# A nanobody against a Mesorhizobium carrier domain-containing protein

The target, a carrier domain-containing protein from an unclassified Mesorhizobium: MDTLDLLRSALLEECGVEPNTVASSTHLLNDLDIDSLDLLRASYRIERTCGVKLPVQQWIALEYGDAAVEKSPFLVEEVCRYIEGVMNEPPGEKKFGVLGKD

The starting nanobody: QVQLAESGGGLVQAGGSLRLSCAASGRSLFVILTGWFRQAPGKERDFVAGIGLGTGNTYYADSVKGRFTITRDNYKNTLYLQMDSLKPEDTAVYYCKGKEFLLRRKEFEDVWGQGTLVTVSS

In silico complex, binder last:
Amino acid sequence: MDTLDLLRSALLEECGVEPNTVASSTHLLNDLDIDSLDLLRASYRIERTCGVKLPVQQWIALEYGDAAVEKSPFLVEEVCRYIEGVMNEPPGEKKFGVLGKD
Amino acid sequence: QVQLAESGGGLVQAGGSLRLSCAASGRSLFVILTGWFRQAPGKERDFVAGIGLGTGNTYYADSVKGRFTITRDNYKNTLYLQMDSLKPEDTAVYYCKGKEFLLRRKEFEDVWGQGTLVTVSS
Repeated sequence: MDTLDLLRSALLEECGVEPNTVASSTHLLNDLDIDSLDLLRASYRIERTCGVKLPVQQWIALEYGDAAVEKSPFLVEEVCRYIEGVMNEPPGEKKFGVLGKD
Repeated sequence: QVQLAESGGGLVQAGGSLRLSCAASGRSLFVILTGWFRQAPGKERDFVAGIGLGTGNTYYADSVKGRFTITRDNYKNTLYLQMDSLKPEDTAVYYCKGKEFLLRRKEFEDVWGQGTLVTVSS
């Protein structure tokens, strides 16, 4: 199962989002009508399925905080890139969470 | 309902050190700890040290630069203030500050702790 299909499956099962509405350019918070509980449940399902913990709190800090970011971490393509990146890293780095050094 | 709890305050002699800790508790979903403030008796609450929400950049009041170090453990969602070379003028109640993100509004709201007393004796 590729990473986009993994994300689509989590959004369908936990948030009721139809897979066909989820494209690489979709923004999880702006383009989908999901709440905090849905988002957490989807992130937990992804963690159970592929072992990748999504640092949603840090992504919120990047998107809505003081950082200048080129691309939103909530774009589907960026979420998929993040998941793939963590799956290619040594297991020790997963223990530290993953966005930002602090 | 989110609560911030400070710990590590106490009485110390001038020149000594203390380490303050702050953790969020309760059923908060998205709280990011951002800084330390202090209030000496009869004075207003003053900024001590902060960490940028997204950047992680650290900031210090001039009066504490070189003596205090702020760090944040994002894994544990815990904020620390290492206070070295303490002076009597550092005596104050120290407050932790954080920001709770409200997902539907896509906005942060300030959250404060109840404070921990630090007394530096000469």

The site spans the target's helical stretches around Ser36 to Leu40 and Val56 to Tyr64, and loops bearing Asp33 and Asp66. All structures and binding effects here are model predictions, not experimental findings.

Numbering runs sequentially along each chain, without an antibody scheme. Each candidate mutates the template, the best nanobody so far, and is compared with it.

## Aromatic residues of CDR1 and CDR3

Q: Would you estimate that F30Y strengthens, weakens or preserves binding?

A: Preserves it, by this estimate, so the template stays. In CDR1, Phe30 rests against target Ser36, Leu40, Val56 and Ile60. Tyrosine adds a hydrogen bond to the Ser36 backbone but loses Leu40, perhaps an even trade.

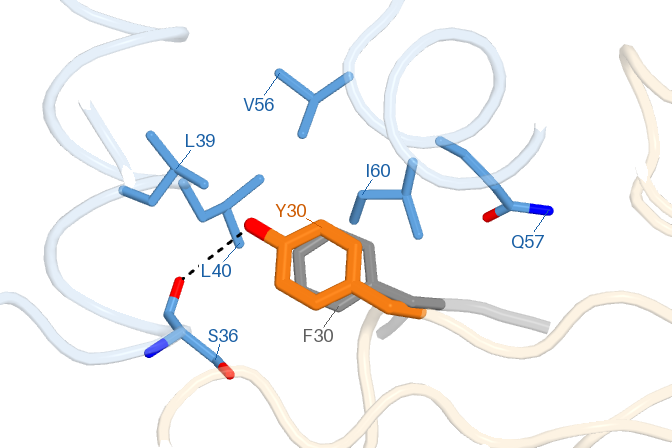
F30Y beside target Ser36, Leu40, Val56 and Ile60, with the old side chain gray, the new one orange and target residues blue. Here and below, any dashes link polar atoms that lie close in one sampled model; the text follows the consensus of the predictions, so the two can differ.

Q: Statement: F30W with F101L would impair recognition of the target. True?

A: True, recognition is predicted to suffer, and the pair is dropped. Phe30 and CDR3's Phe101 both touch target Ile60, and Phe101 also meets Tyr64. The candidate has no reliable pose. Tryptophan may crowd its site or leucine underfill its own; either could be responsible.

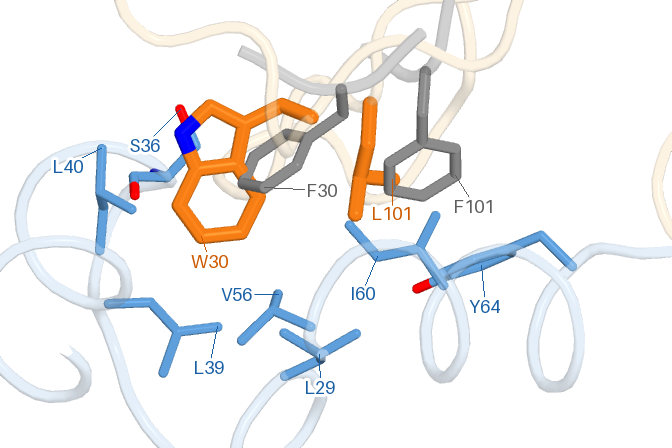
F30W and F101L near target Ser36, Leu40, Ile60 and Tyr64.

## CDR2 and the middle of CDR3

Q: Suppose G52H were present. Would the nanobody bind more poorly?

A: No, it is predicted to do about as well, and the template stands. Like glycine, histidine at this CDR2 position only grazes target Asp66. Binder Thr55 loses its backbone hydrogen bond and packing with Asp66, and framework Asn77 its bond to target Gln57, apparently at little net cost.

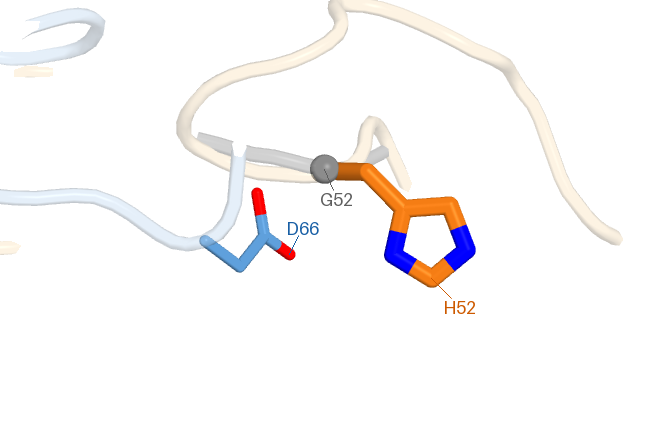
G52H beside target Asp66.

Q: By your best estimate, does L103R strengthen, weaken or preserve binding?

A: Weakens it, by this estimate, so CDR3 keeps Leu103. Leucine nestles against target Leu29, Asp35 and Ser36, whereas the arginine candidate cannot be placed with confidence. Despite the nearby aspartate, this spot may suit compact, nonpolar packing better than a long charged chain.

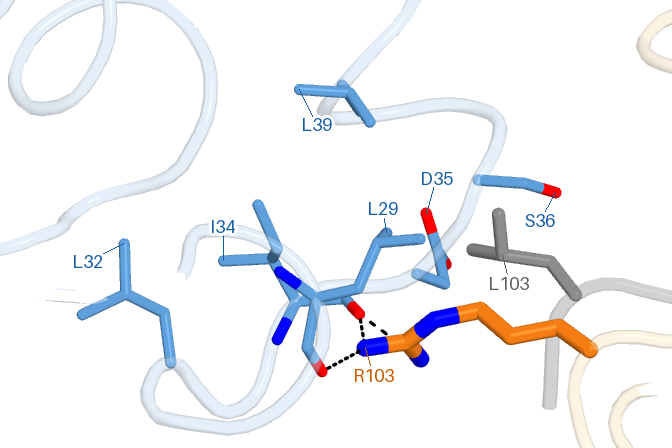
L103R near target Leu29, Asp35 and Ser36.

Q: Statement: G54R would impair recognition. True?

A: True, the model expects poorer recognition, and glycine stays. In CDR2, Gly54 makes a backbone hydrogen bond to target Asp66. Arginine could in principle pair with that acid, but no dependable pose emerges. The loop may need glycine's small size or flexibility.

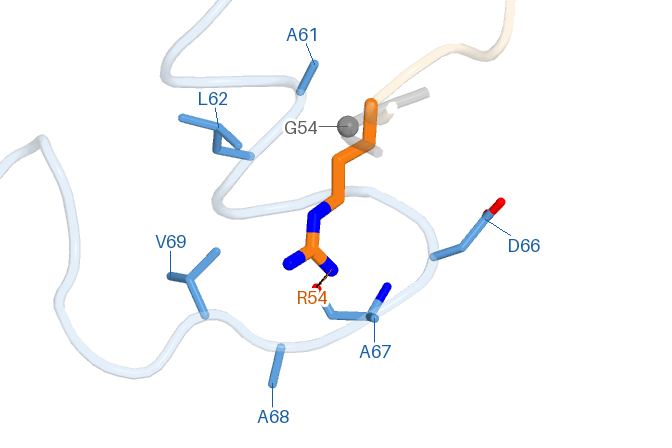
G54R near target Ala61, Asp66 and Ala67.

## CDR1 and CDR2

Q: Suppose L29F and G52H were both present. Would this be a poorer binder?

A: No, a better one in the prediction, and both mutations enter the template. CDR1's Leu29 touches target Ser36 and Leu40; phenylalanine keeps Leu40, exchanges Ser36 for Val56 and makes a backbone hydrogen bond to Gln57. His52 still just brushes Asp66, while binder Leu53 and Asn77 lose hydrogen bonds to target Asp66 and Gln57, respectively. Since G52H alone is neutral, the gain probably comes from the ring reaching more nonpolar surface.

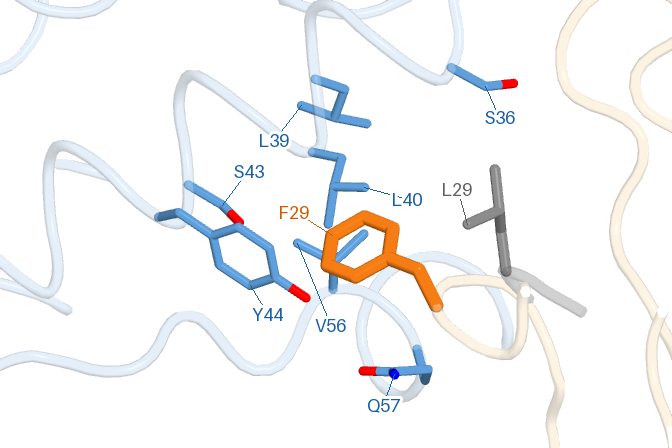
L29F among target Ser36, Leu40, Val56 and Gln57.

Q: On this template, would you expect F30Y to strengthen, weaken or preserve binding?

A: Weaken it, by this estimate, so Phe30 remains. Tyrosine retains phenylalanine's contacts with target Ser36, Leu39 and Ile60, adds Val56, and hydrogen-bonds to the Ser36 and Leu40 backbones. However, binder Leu53 loses touch with target Ala61. The local gains do not explain the decline.

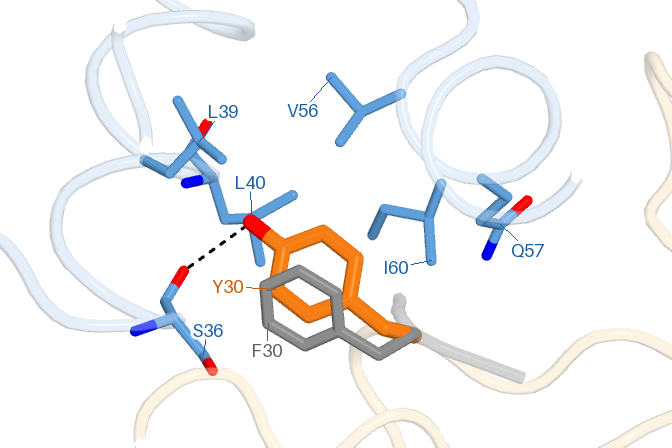
F30Y among target Ser36, Leu39, Leu40, Val56 and Ile60.

Q: Statement: N57S would impair recognition. True?

A: Not true; predicted recognition stays steady, and the mutation is not kept. Neither asparagine nor serine at this CDR2 position makes lasting contact with the target, which probably explains the tolerance.

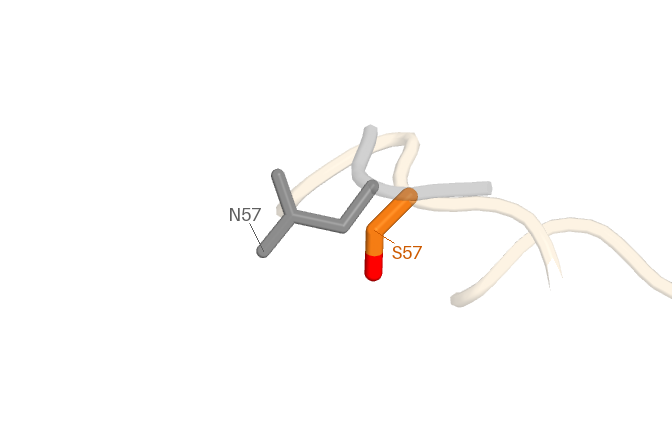
N57S, with no target residue close enough to draw.

## CDR3 and CDR1

Q: Suppose F101G and K106A were present. Would binding be poorer?

A: Yes, far poorer in the model, and both are discarded. In CDR3, Phe101 covers target Ile60 and Tyr64, while Lys106 lies against Tyr64 and hydrogen-bonds to target Asn30. The candidate yields no trustworthy pose. Shortening both side chains plausibly uncovers Tyr64, but their separate shares are unknown.

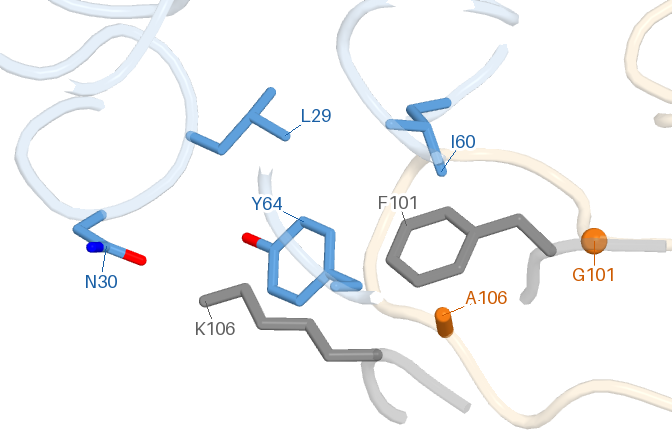
F101G and K106A, laid onto the template's pose, near target Asn30, Ile60 and Tyr64.

Q: What is your estimate for F30S: stronger, weaker or unchanged binding?

A: Much weaker, by this estimate, so the template is unchanged. Phe30 fills the space by target Ser36, Leu39 and Ile60; with serine, the model cannot settle on a pose. A small polar group probably cannot replace the ring's hydrophobic bulk.

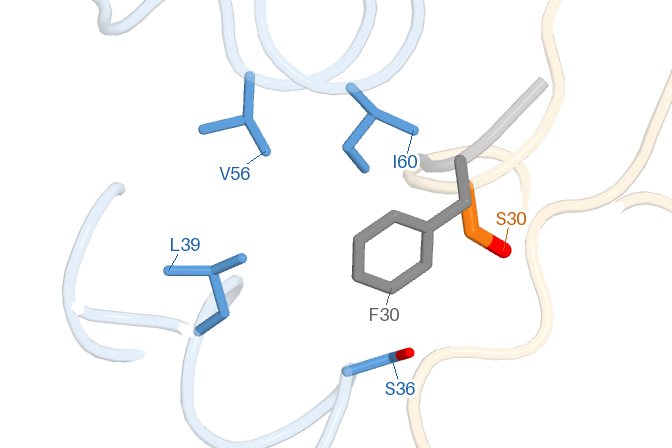
F30S near target Ser36, Leu39 and Ile60.

Q: Statement: K106W would impair recognition. True?

A: True, and the predicted loss is large, so Lys106 stays. Lysine offers a slender chain to target Tyr64 and a charged tip to target Asn30. Tryptophan, which leaves the pose uncertain, may be too broad and rigid for that dual role.

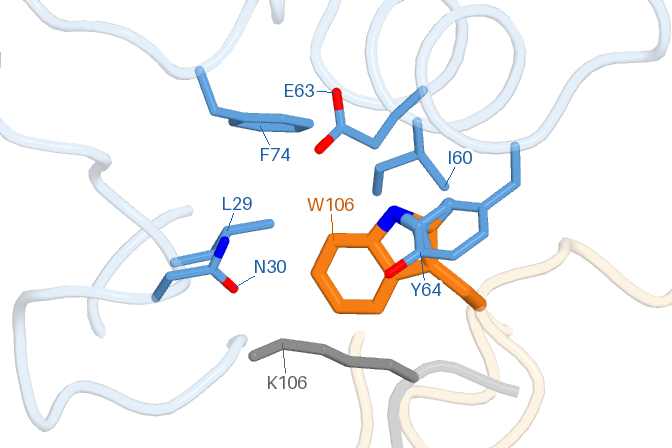
K106W near target Leu29, Asn30 and Tyr64.

Q: Suppose T34D were present. Would this become a poorer binder?

A: No, the model expects a better one, and T34D joins the template. Neither threonine nor aspartate at this CDR1 position steadily touches the target, so contacts leave the gain unexplained. An effect on loop shape is possible.

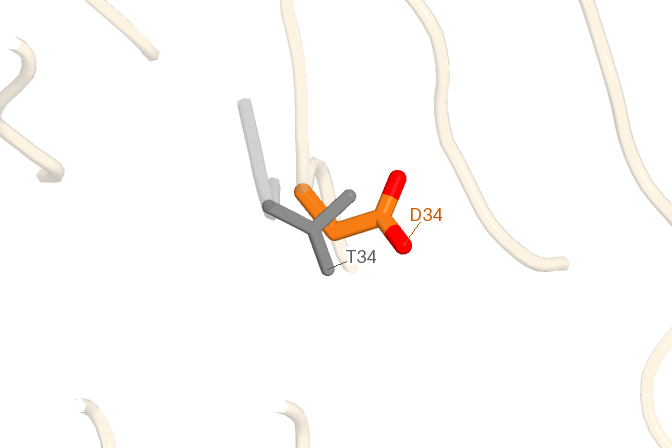
T34D, with no target residue within drawing range.

Q: With binder Asp34 in place, does F30Y strengthen, weaken or preserve binding?

A: Strengthens it, by this estimate, and it is carried forward. Tyrosine keeps phenylalanine's packing against target Ser36, Leu39 and Ile60 and hydrogen-bonds to the Ser36 backbone, while binder Phe29 gains contact with target Tyr44. That hydrogen bond also appears in the neutral and unfavorable F30Y candidates, so the benefit seems to depend on how the surrounding loop sits.

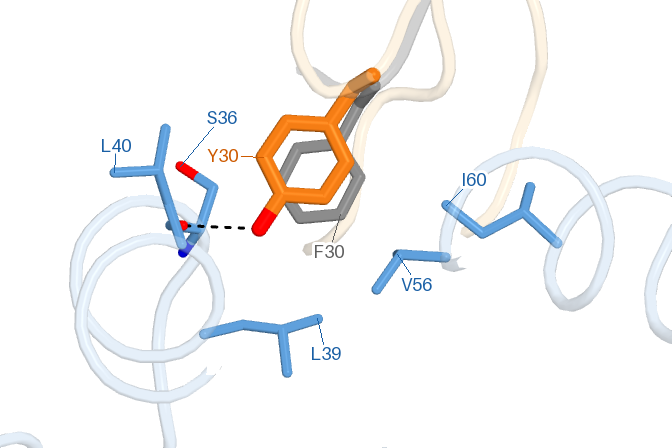
F30Y beside target Ser36, Leu39 and Ile60.

## The loops around target Asp33, Ile60 and Tyr64

Q: Statement: R104Y with K106W would impair recognition. True?

A: True, severely so in the prediction, and neither is kept. CDR3's Arg104 forms a salt bridge with target Asp33 and touches Asp35, while Lys106 now lies against target Leu29 and Tyr64. No credible pose results. Tyrosine cannot make that salt bridge, but K106W alone is very damaging on an earlier template, so the cost of R104Y is unknown.

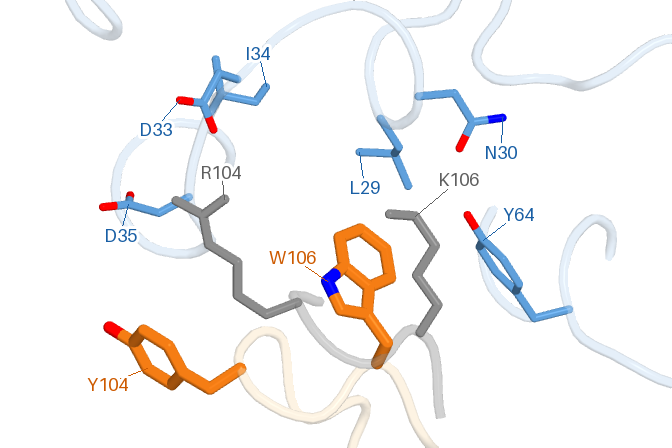
R104Y and K106W, laid onto the template's pose, near target Leu29, Asp33, Asp35 and Tyr64.

Q: Suppose I32V were present. Would the nanobody bind more poorly?

A: Yes, it is predicted to be far poorer, so CDR1 retains Ile32. Isoleucine touches target Gln57, Ile60 and Ala61; valine, one carbon shorter, misses Ile60. Framework Tyr75 also loses its packing against target Lys53. That single carbon may help seat the whole nanobody.

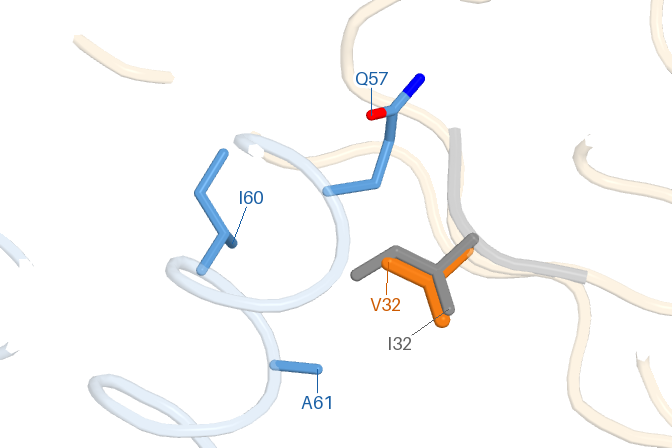
I32V beside target Gln57, Ile60 and Ala61.

Q: Would you estimate that L53I with F108R strengthens, weakens or preserves binding?

A: Weakens it greatly, by this estimate, and the template stands. CDR2's Leu53 meets target Ala61 and Gly65, and CDR3's Phe108 meets Ile60 and Tyr64. The candidate's placement is unresolved. Putting a charge on that hydrophobic patch is the more drastic change, but neither mutation is tested alone.

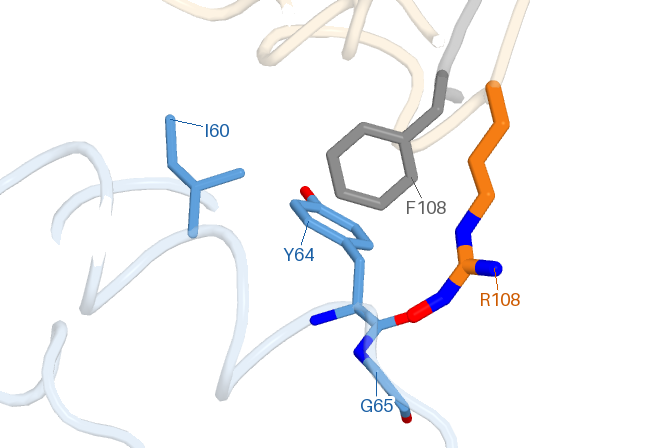
F108R near target Ile60, Tyr64 and Gly65.

## The whole interface

The best design carries L29F, F30Y, T34D and G52H: QVQLAESGGGLVQAGGSLRLSCAASGRSFYVILDGWFRQAPGKERDFVAGIHLGTGNTYYADSVKGRFTITRDNYKNTLYLQMDSLKPEDTAVYYCKGKEFLLRRKEFEDVWGQGTLVTVSS

It is predicted to bind far better than the starting nanobody, with moderate confidence in the modelled interface.

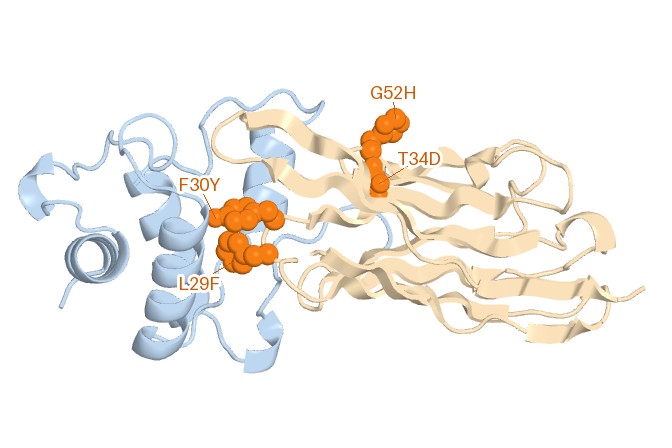
The final complex, with the target pale blue, the binder pale orange and side chains that differ from the start as orange spheres.

The predictions favor hydrophobic coverage centered on target Ile60 and Tyr64. In CDR1, that means phenylalanine at 29 against target Leu40, Tyr44 and Val56, an aromatic ring at 30, and isoleucine at 32 reaching Ile60. Tyr30 is favored only on the template containing Asp34, which itself helps without steady target contact.

In CDR3, the favored design keeps rings at 101 and 108, leucine at 103, and a slender lysine at 106, while Arg104 pairs with target Asp33. At the edges, binder Leu53 and Thr55 meet the target's Ala61 to Ala67 stretch, framework Asn74 hydrogen-bonds to target Gln58, and Tyr75 rests on target Lys53 and Phe96. Several of these roles rest on modelled contacts or paired mutations only.

The predictions argue against shrinking binder positions 30 or 32, placing arginine at 54 or 103, and putting tryptophan at 106.